# Designing a minibinder against the DNA gyrase inhibitor GyrI

The target is GyrI from an unclassified Sphingomonas: MQTTYTPDDVTIRDVAPTPVAIMEHRGDPVTIGATIQRFIAWRKATGLSPTVSPTFNVFHSDPRTTPPAQYRMDLCVGTDRPIEANGERIETGTIPGGRCAVLRVVGNTDNLELAALYLYRDWLPASGEEARDFPLYCQRVAFFPEVPEHEAVAELFLPLK

Starting minibinder: MRRRRMSRRQLRRLWRRFRRIFIRAVRRLYREARDGDRDSGSRTSLFSLILRLAQFAEFLLWR

Backbone model:
Amino acid sequence: MQTTYTPDDVTIRDVAPTPVAIMEHRGDPVTIGATIQRFIAWRKATGLSPTVSPTFNVFHSDPRTTPPAQYRMDLCVGTDRPIEANGERIETGTIPGGRCAVLRVVGNTDNLELAALYLYRDWLPASGEEARDFPLYCQRVAFFPEVPEHEAVAELFLPLK
Amino acid sequence: MRRRRMSRRQLRRLWRRFRRIFIRAVRRLYREARDGDRDSGSRTSLFSLILRLAQFAEFLLWR
């Protein structure tokens, strides 16, 4: 079932630069569960739980056009802590600040894909805005630990010039 | 009356099962695209599968 979005669902927000720790997933999506598991284990060991640190996903690849072996997605957690050696390939970085078109998505993750398509195909062309050279990303706002799937909240961010 | 709660062991087992289901679903999508399935609509669900897996991992593995 398709959810319909309208311009009223999109807000333009001036976002602060966000320091992050990053675990990159590069390669076939069938293995992404292992990447996610390792990132969560690292976050647990480091004390960066979702209750004290925001969770982001950065979508470097368009899944409709990217061969699976070349798929890339970053798993990110907001933190300004120095990252100590731990045997994992964790990098530090920053999600750039600036204007973003923001769309709030509740419930089923199929709605996240529909929201992403709406932003790119409908909203952006009609808005007079121009996308920045930083990828679409999301923040998981209300999900863990006690929110069931149908109450989960994510925000999609389309960076604008 | 006590609320039903899954043990950490039960949650890890559920996570492993969901990963296997996810892997099968992704492999099916890849096979259909490779075999020249004319309905390209199935590729639009890879994004949703990945995000659902991530969402479920957050729920299951932090407990």

Every structure and effect described here comes from computational prediction, and no binding has been measured.

## Binder helices facing target Asp110 and Val30

S48Y is predicted to be harmless, so the starting sequence remains the working design, the best so far and the basis for each variant. Ser48, in the binder's second helix, hydrogen-bonds to target Thr109, Asp110 and Glu113, whereas tyrosine only grazes target Asn108. Those bonds look valuable but appear dispensable.

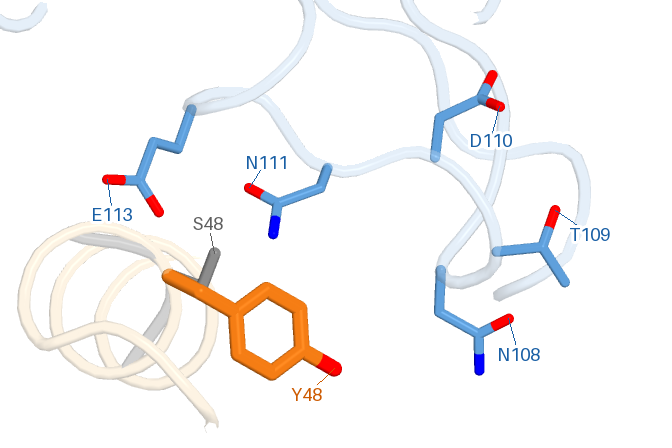
S48Y near target Thr109, Asp110 and Glu113, with the old side chain gray, the new one orange and target residues blue. Here and below, any dashes link polar atoms that lie close in one sampled model; the description keeps to bonds found in a majority of the models.

F22H+R52K+A54R+Q55L is predicted to diminish binding sharply and is set aside. No reliable bound structure emerges. In the working design, binder Phe22 sits against target Pro29, Val30 and Ile32, Arg52 pairs with target acids, and Ala54 and Gln55 lie near target Arg140. Lost hydrophobic packing or charge repulsion could be responsible, but this variant cannot separate them.

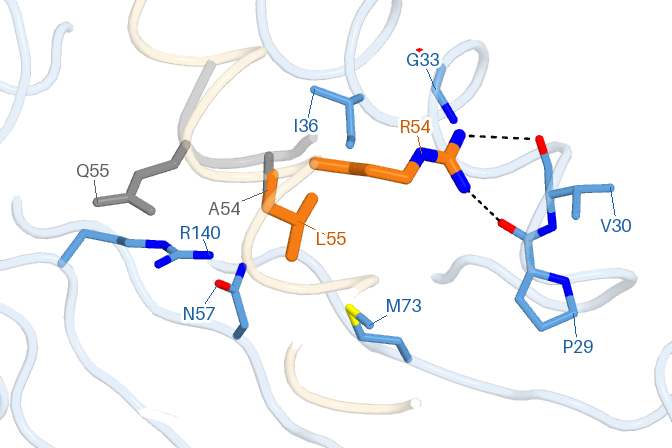
A54R and Q55L, shown with target Ile36, Asn57, Met73 and Arg140.

R52K alone is predicted to be helpful and enters the working design. Arginine at this second-helix position rests on target Thr109 and forms salt bridges with Asp110 and Glu149. Lysine keeps the Thr109 and Asp110 contacts but loses Glu149, while binder Arg19 picks up target Gly33. A positive charge suits these acidic neighbors, though the contacts do not explain why lysine does better.

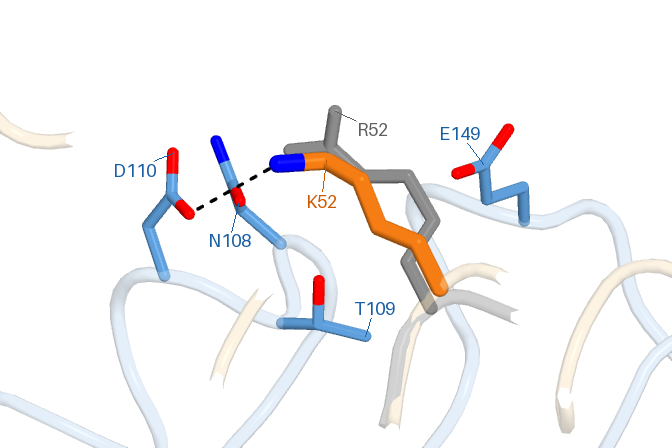
R52K beside target Thr109, Asp110 and Glu149.

With F22H alone, predicted affinity is much lower, so phenylalanine stays. Its ring extends from the binder's first helix onto target Pro29, Val30 and Ile32, and with histidine the complex cannot be modelled reliably. A smaller, more polar ring probably suits this greasy patch poorly. This substitution could by itself account for the earlier combination's result.

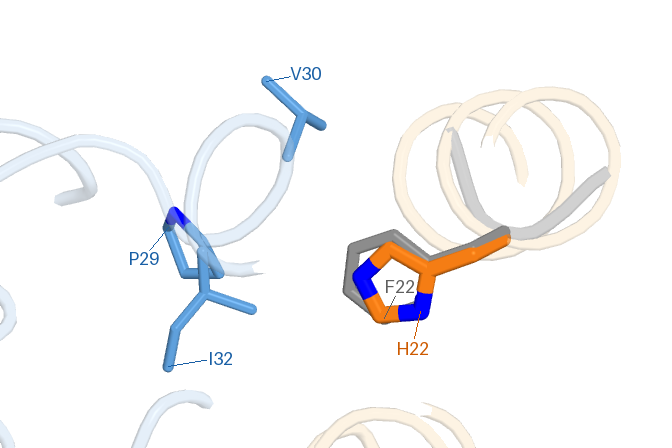
F22H at target Pro29, Val30 and Ile32.

## The binder's C-terminal end and its neighbors

R63L is predicted to be harmful and is not kept. The binder's last residue shifts from target Pro145 to Phe144, a seemingly reasonable partner for leucine. However, binder Trp15, Arg19 and Tyr30 all lose some packing, so the cost may come from a shift along the first helix.

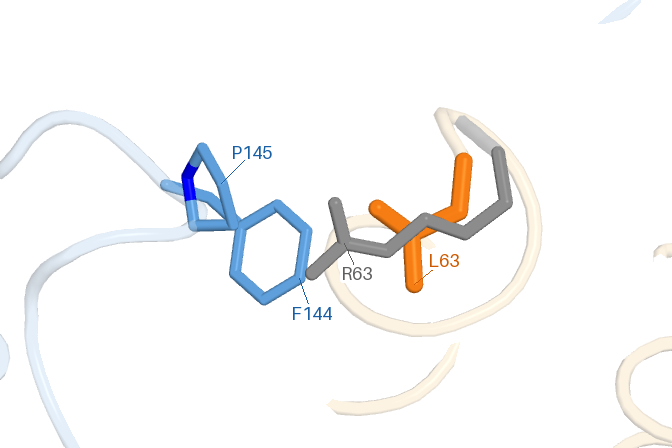
R63L next to target Phe144 and Pro145.

W62F is predicted to boost binding and joins R52K in the working design. At the end of the binder's second helix, both rings contact target Ile40, Arg43, Lys44, Ser49 and Pro50. The smaller ring may fit more comfortably among the nonpolar parts of these residues, but the unchanged partners leave the reason open.

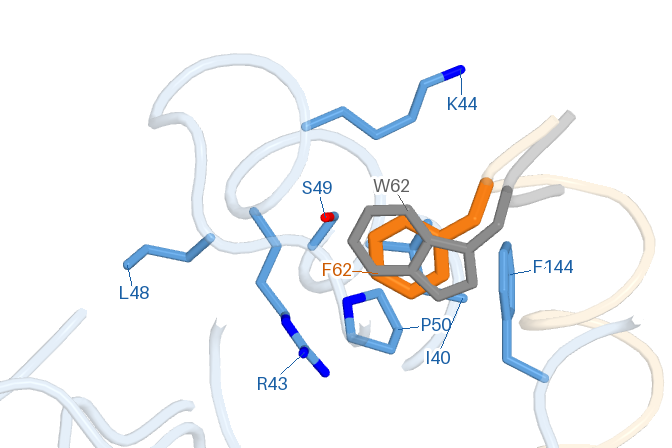
W62F among target Ile40, Arg43, Lys44, Ser49 and Pro50.

For R19L+E58L+F62G+R63L, predicted affinity is far lower, and the variant is dropped. It yields no dependable complex. The substitutions remove binder Arg19's hydrogen bond to target Gln37, Glu58's salt bridge to target Arg140, and the whole Phe62 ring. Losing that ring is a plausible cause, although R63L was already unfavorable alone.

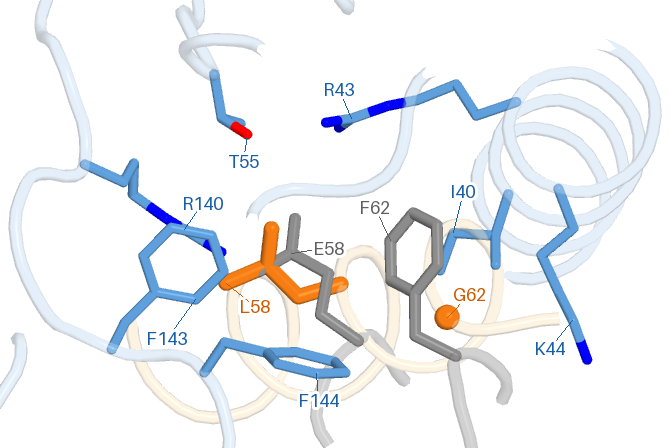
F62G and E58L laid onto the earlier design's pose, near target Ile40, Arg43, Lys44, Arg140 and Phe143.

W15M+Y30I+F59H+F62Y is predicted to be very harmful and is also discarded. Its placement on the target is uncertain. Beforehand, binder Trp15 lies against target Gly33 and hydrogen-bonds to Gln37, binder Tyr30 meets target Pro68, and binder Phe59 just reaches target Phe144. Shrinking the first-helix aromatics or adding a hydroxyl to the Phe62 ring might matter, but neither is isolated.

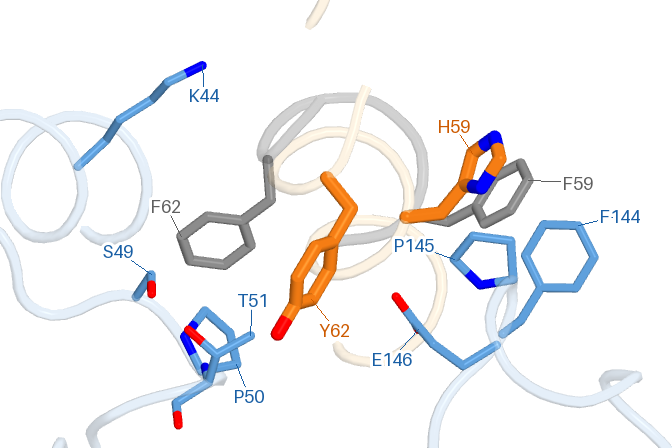
F62Y and F59H near target Lys44, Ser49, Pro50 and Phe144.

## The second helix along target Ile40 and Arg140

E58W is predicted to diminish binding, so glutamate is retained. Binder Glu58 pairs with target Arg140 and leans on Phe143. Tryptophan gives up the salt bridge and spreads across target Ile40, Arg43, Pro50 and Phe143. Meanwhile, binder Leu61 loses target Ile40 and binder Leu51 loses target Phe59, suggesting that the large ring displaces useful packing.

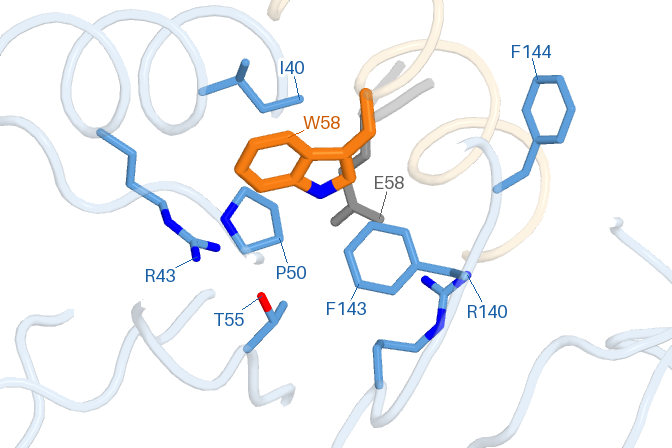
E58W with target Ile40, Arg43, Pro50, Arg140 and Phe143.

A57W gives a much lower predicted affinity and goes no further. Binder Ala57 makes only light contact with target Ile36 and Ile40, which might look like room to grow. With tryptophan, though, no credible complex forms. The binder's helix probably passes too close to the target's for such a large ring.

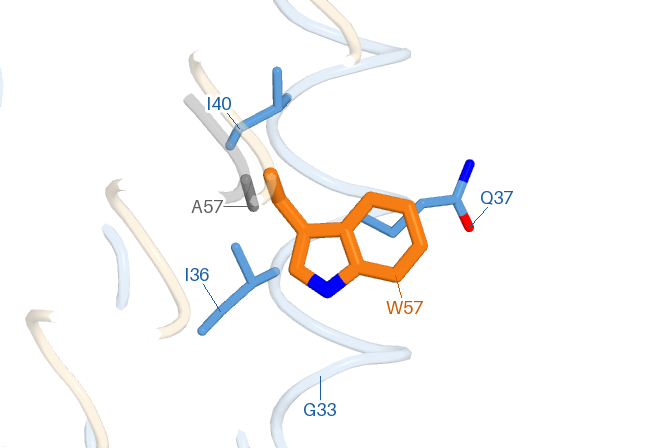
A57W facing target Gly33, Ile36, Gln37 and Ile40.

T44R+Q55D+E58K+F62G is predicted to be strongly harmful, leaving the working design unchanged. Binder loop residue 44 stays marginal, while Asp55 forms a salt bridge with target Arg140 and Lys58 forms one with target Glu146. But Gly62 leaves the ring's site largely empty, and binder Leu51 and Leu61 lose hydrophobic partners. The new charge pairs apparently cannot make up for the lost packing.

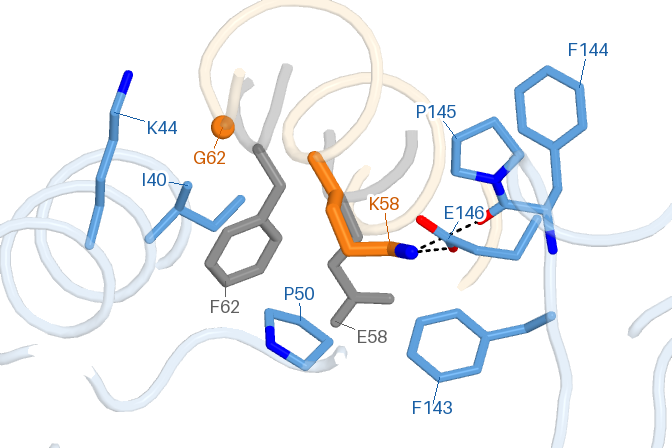
E58K and F62G near target Ile40, Lys44, Pro50, Phe143 and Glu146.

## Both helices around target Pro29 and Ile36

R3V+Y30Q+A54I+F59A is predicted to boost binding, and all four substitutions pass into the working design. Binder residue 30 trades packing on target Pro68 for a hydrogen bond to Asp28. Where binder Ala54 only brushed the surface, isoleucine settles against target Ile36 and Met73. Binder Ala59 sits against target Phe144, and residue 3 has no lasting contact in either form. Better hydrophobic filling at position 54 is an attractive explanation, but the gain belongs to the set.

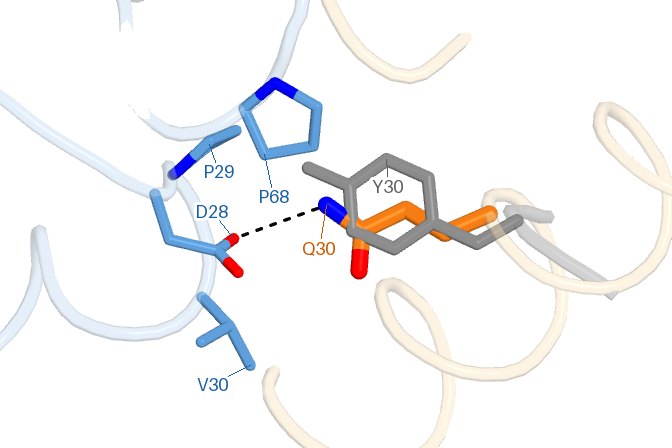
Y30Q near target Asp28, Pro29, Val30 and Pro68.

A57P is predicted to diminish binding greatly, so alanine stays. Proline makes fuller contact with target Ile36 and Ile40, yet binder Trp15 and Leu61 both lose packing on target Gln37. Proline cannot donate a backbone hydrogen bond and likely distorts the second helix. Together with A57W, this suggests that the position needs a small residue that favors a helix.

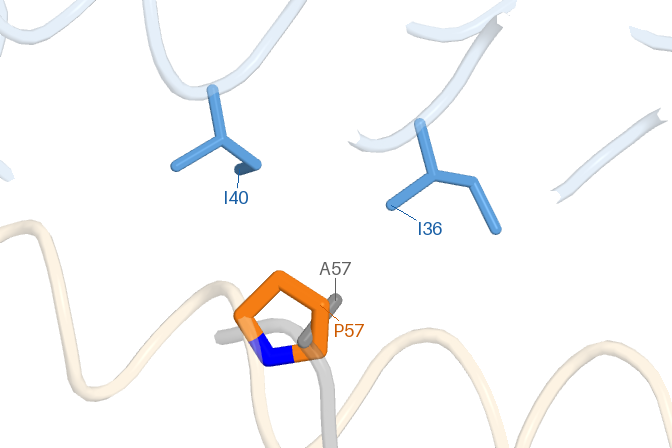
A57P against target Ile36 and Ile40.

With R8Y+L46R+I50V+R63K, predicted affinity is far lower, and nothing is carried forward. The model finds no trustworthy binding arrangement. Replacing binder Arg8 removes a like charge near target Lys44, and R63K is conservative. However, binder Leu46 normally covers target Pro29 and Pro63, and binder Ile50 meets target Pro63 and Tyr71. Adding charge and trimming a side chain on this nonpolar face are likely suspects.

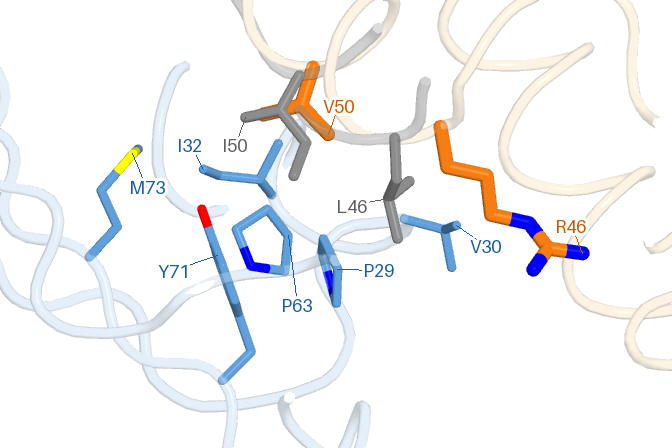
I50V and L46R near target Pro29, Pro63, Tyr71 and Met73.

F22L+L51M+A59S+F62M is predicted to be very harmful and is not adopted. Binder Met51 keeps leucine's partners, target Phe59, Thr109 and Leu112, and binder Ser59 still meets target Phe144. In contrast, Leu22 loses steady contact with target Val30 and Ile32, and Met62 no longer reaches target Lys44 or Ser49. Hydrophobicity alone may not replace the shape of the two rings.

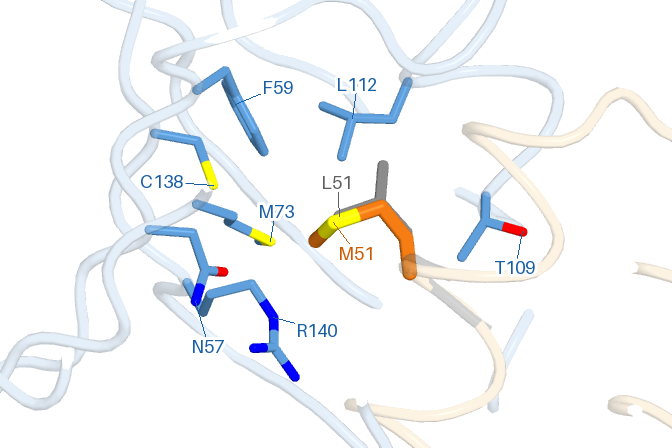
L51M among target Phe59, Thr109 and Leu112.

## The polar edge from target Asp110 to Glu149

E58M is predicted to be harmless but brings no clear gain, so the working design keeps glutamate. Methionine exchanges the salt bridge to target Arg140 for packing on target Pro50 and Thr55, while holding on to Phe143. The charge therefore seems replaceable, and tryptophan's earlier penalty more likely reflects its bulk.

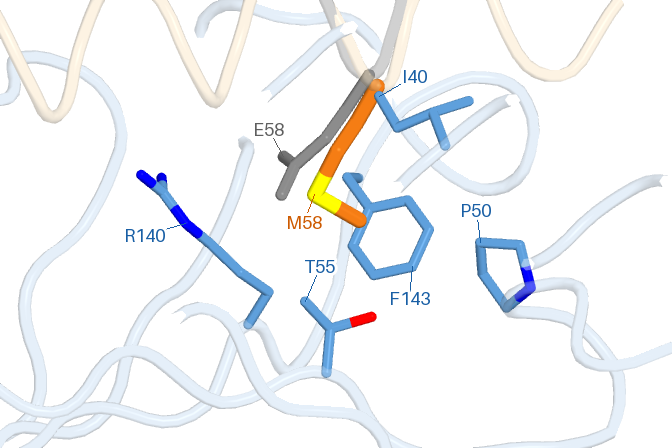
E58M with target Pro50, Thr55, Arg140 and Phe143.

Predicted affinity is lower for Q30K+S45Y+S48H+I54L, which is set aside. Binder Lys30 turns the hydrogen bond with target Asp28 into a salt bridge, and Leu54 keeps target Ile36 and Met73 while adding Asn57. Binder residues 45 and 48 both lose their hydrogen bonds to target Glu113, and Phe22 and Arg27 slip off target Val30. Since position 48 accepted tyrosine earlier, the loosened first helix may matter more.

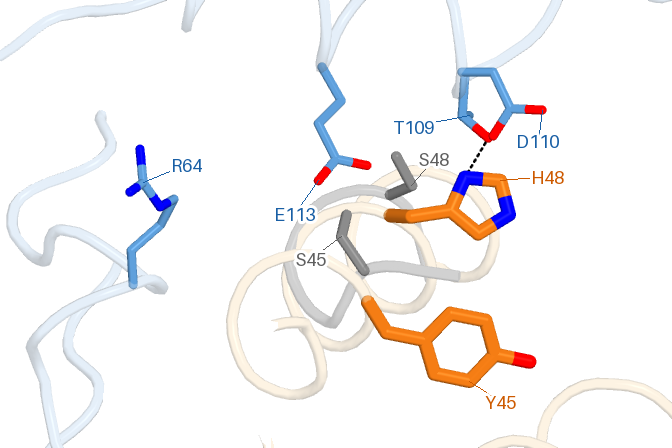
S48H and S45Y near target Thr109, Asp110 and Glu113.

S48V+K52R+Q55A+E58N leaves predicted affinity about the same and does not replace the working design. Binder Val48 swaps serine's hydrogen bonds for packing on target Glu113, and Arg52 pairs with target Asp110, whereas lysine had come to pair with Glu149. Ala55 loses a hydrogen bond to target Glu149, and Asn58 loses the salt bridge to target Arg140. These polar contacts look adaptable, although gains and losses could be cancelling.

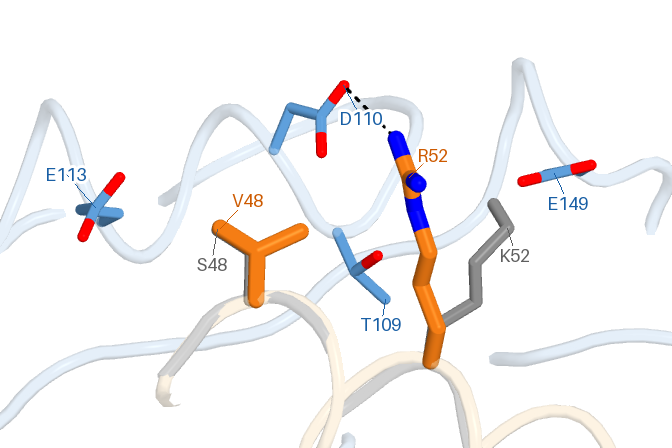
S48V and K52R beside target Thr109, Asp110, Glu113 and Glu149.

## The whole interface

The best design carries R3V+Y30Q+R52K+A54I+F59A+W62F. Its interface is modelled with confidence, and its predicted affinity is much higher than that of the starting sequence.

Final minibinder: MRVRRMSRRQLRRLWRRFRRIFIRAVRRLQREARDGDRDSGSRTSLFSLILKLIQFAEALLFR

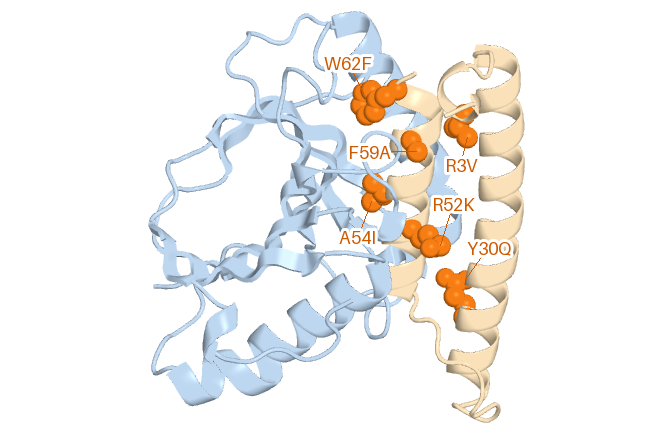
The final complex, with the target pale blue, the binder pale orange and side chains that differ from the start as orange spheres.

The predictions favor a hydrophobic face with a phenylalanine near each end. Binder Phe22 covers target Val30 and Ile32, while binder Phe62 occupies the site around target Ile40, Arg43, Lys44 and Pro50, where it outperforms tryptophan. Between them, binder Leu46, Phe47, Ile50, Leu51, Leu53, Ile54 and Leu61 supply nonpolar packing, though none is tested singly. Binder Trp15 and Arg19 add hydrogen bonds to target Gln37.

At the edges, the predictions favor lysine at binder position 52, near target Asp110 and Glu149, and arginine over leucine at position 63. Position 48 accepts quite different side chains, and position 58 tolerates glutamate or methionine.

The clearest things to avoid, according to the predictions, are histidine at binder position 22, bulk or proline at 57, and tryptophan at 58. Combinations that remove the ring at 62 or put a charge at 46 also fare badly. Overall, the modelled interface appears to depend more on well-fitted hydrophobic side chains and intact helices than on extra salt bridges.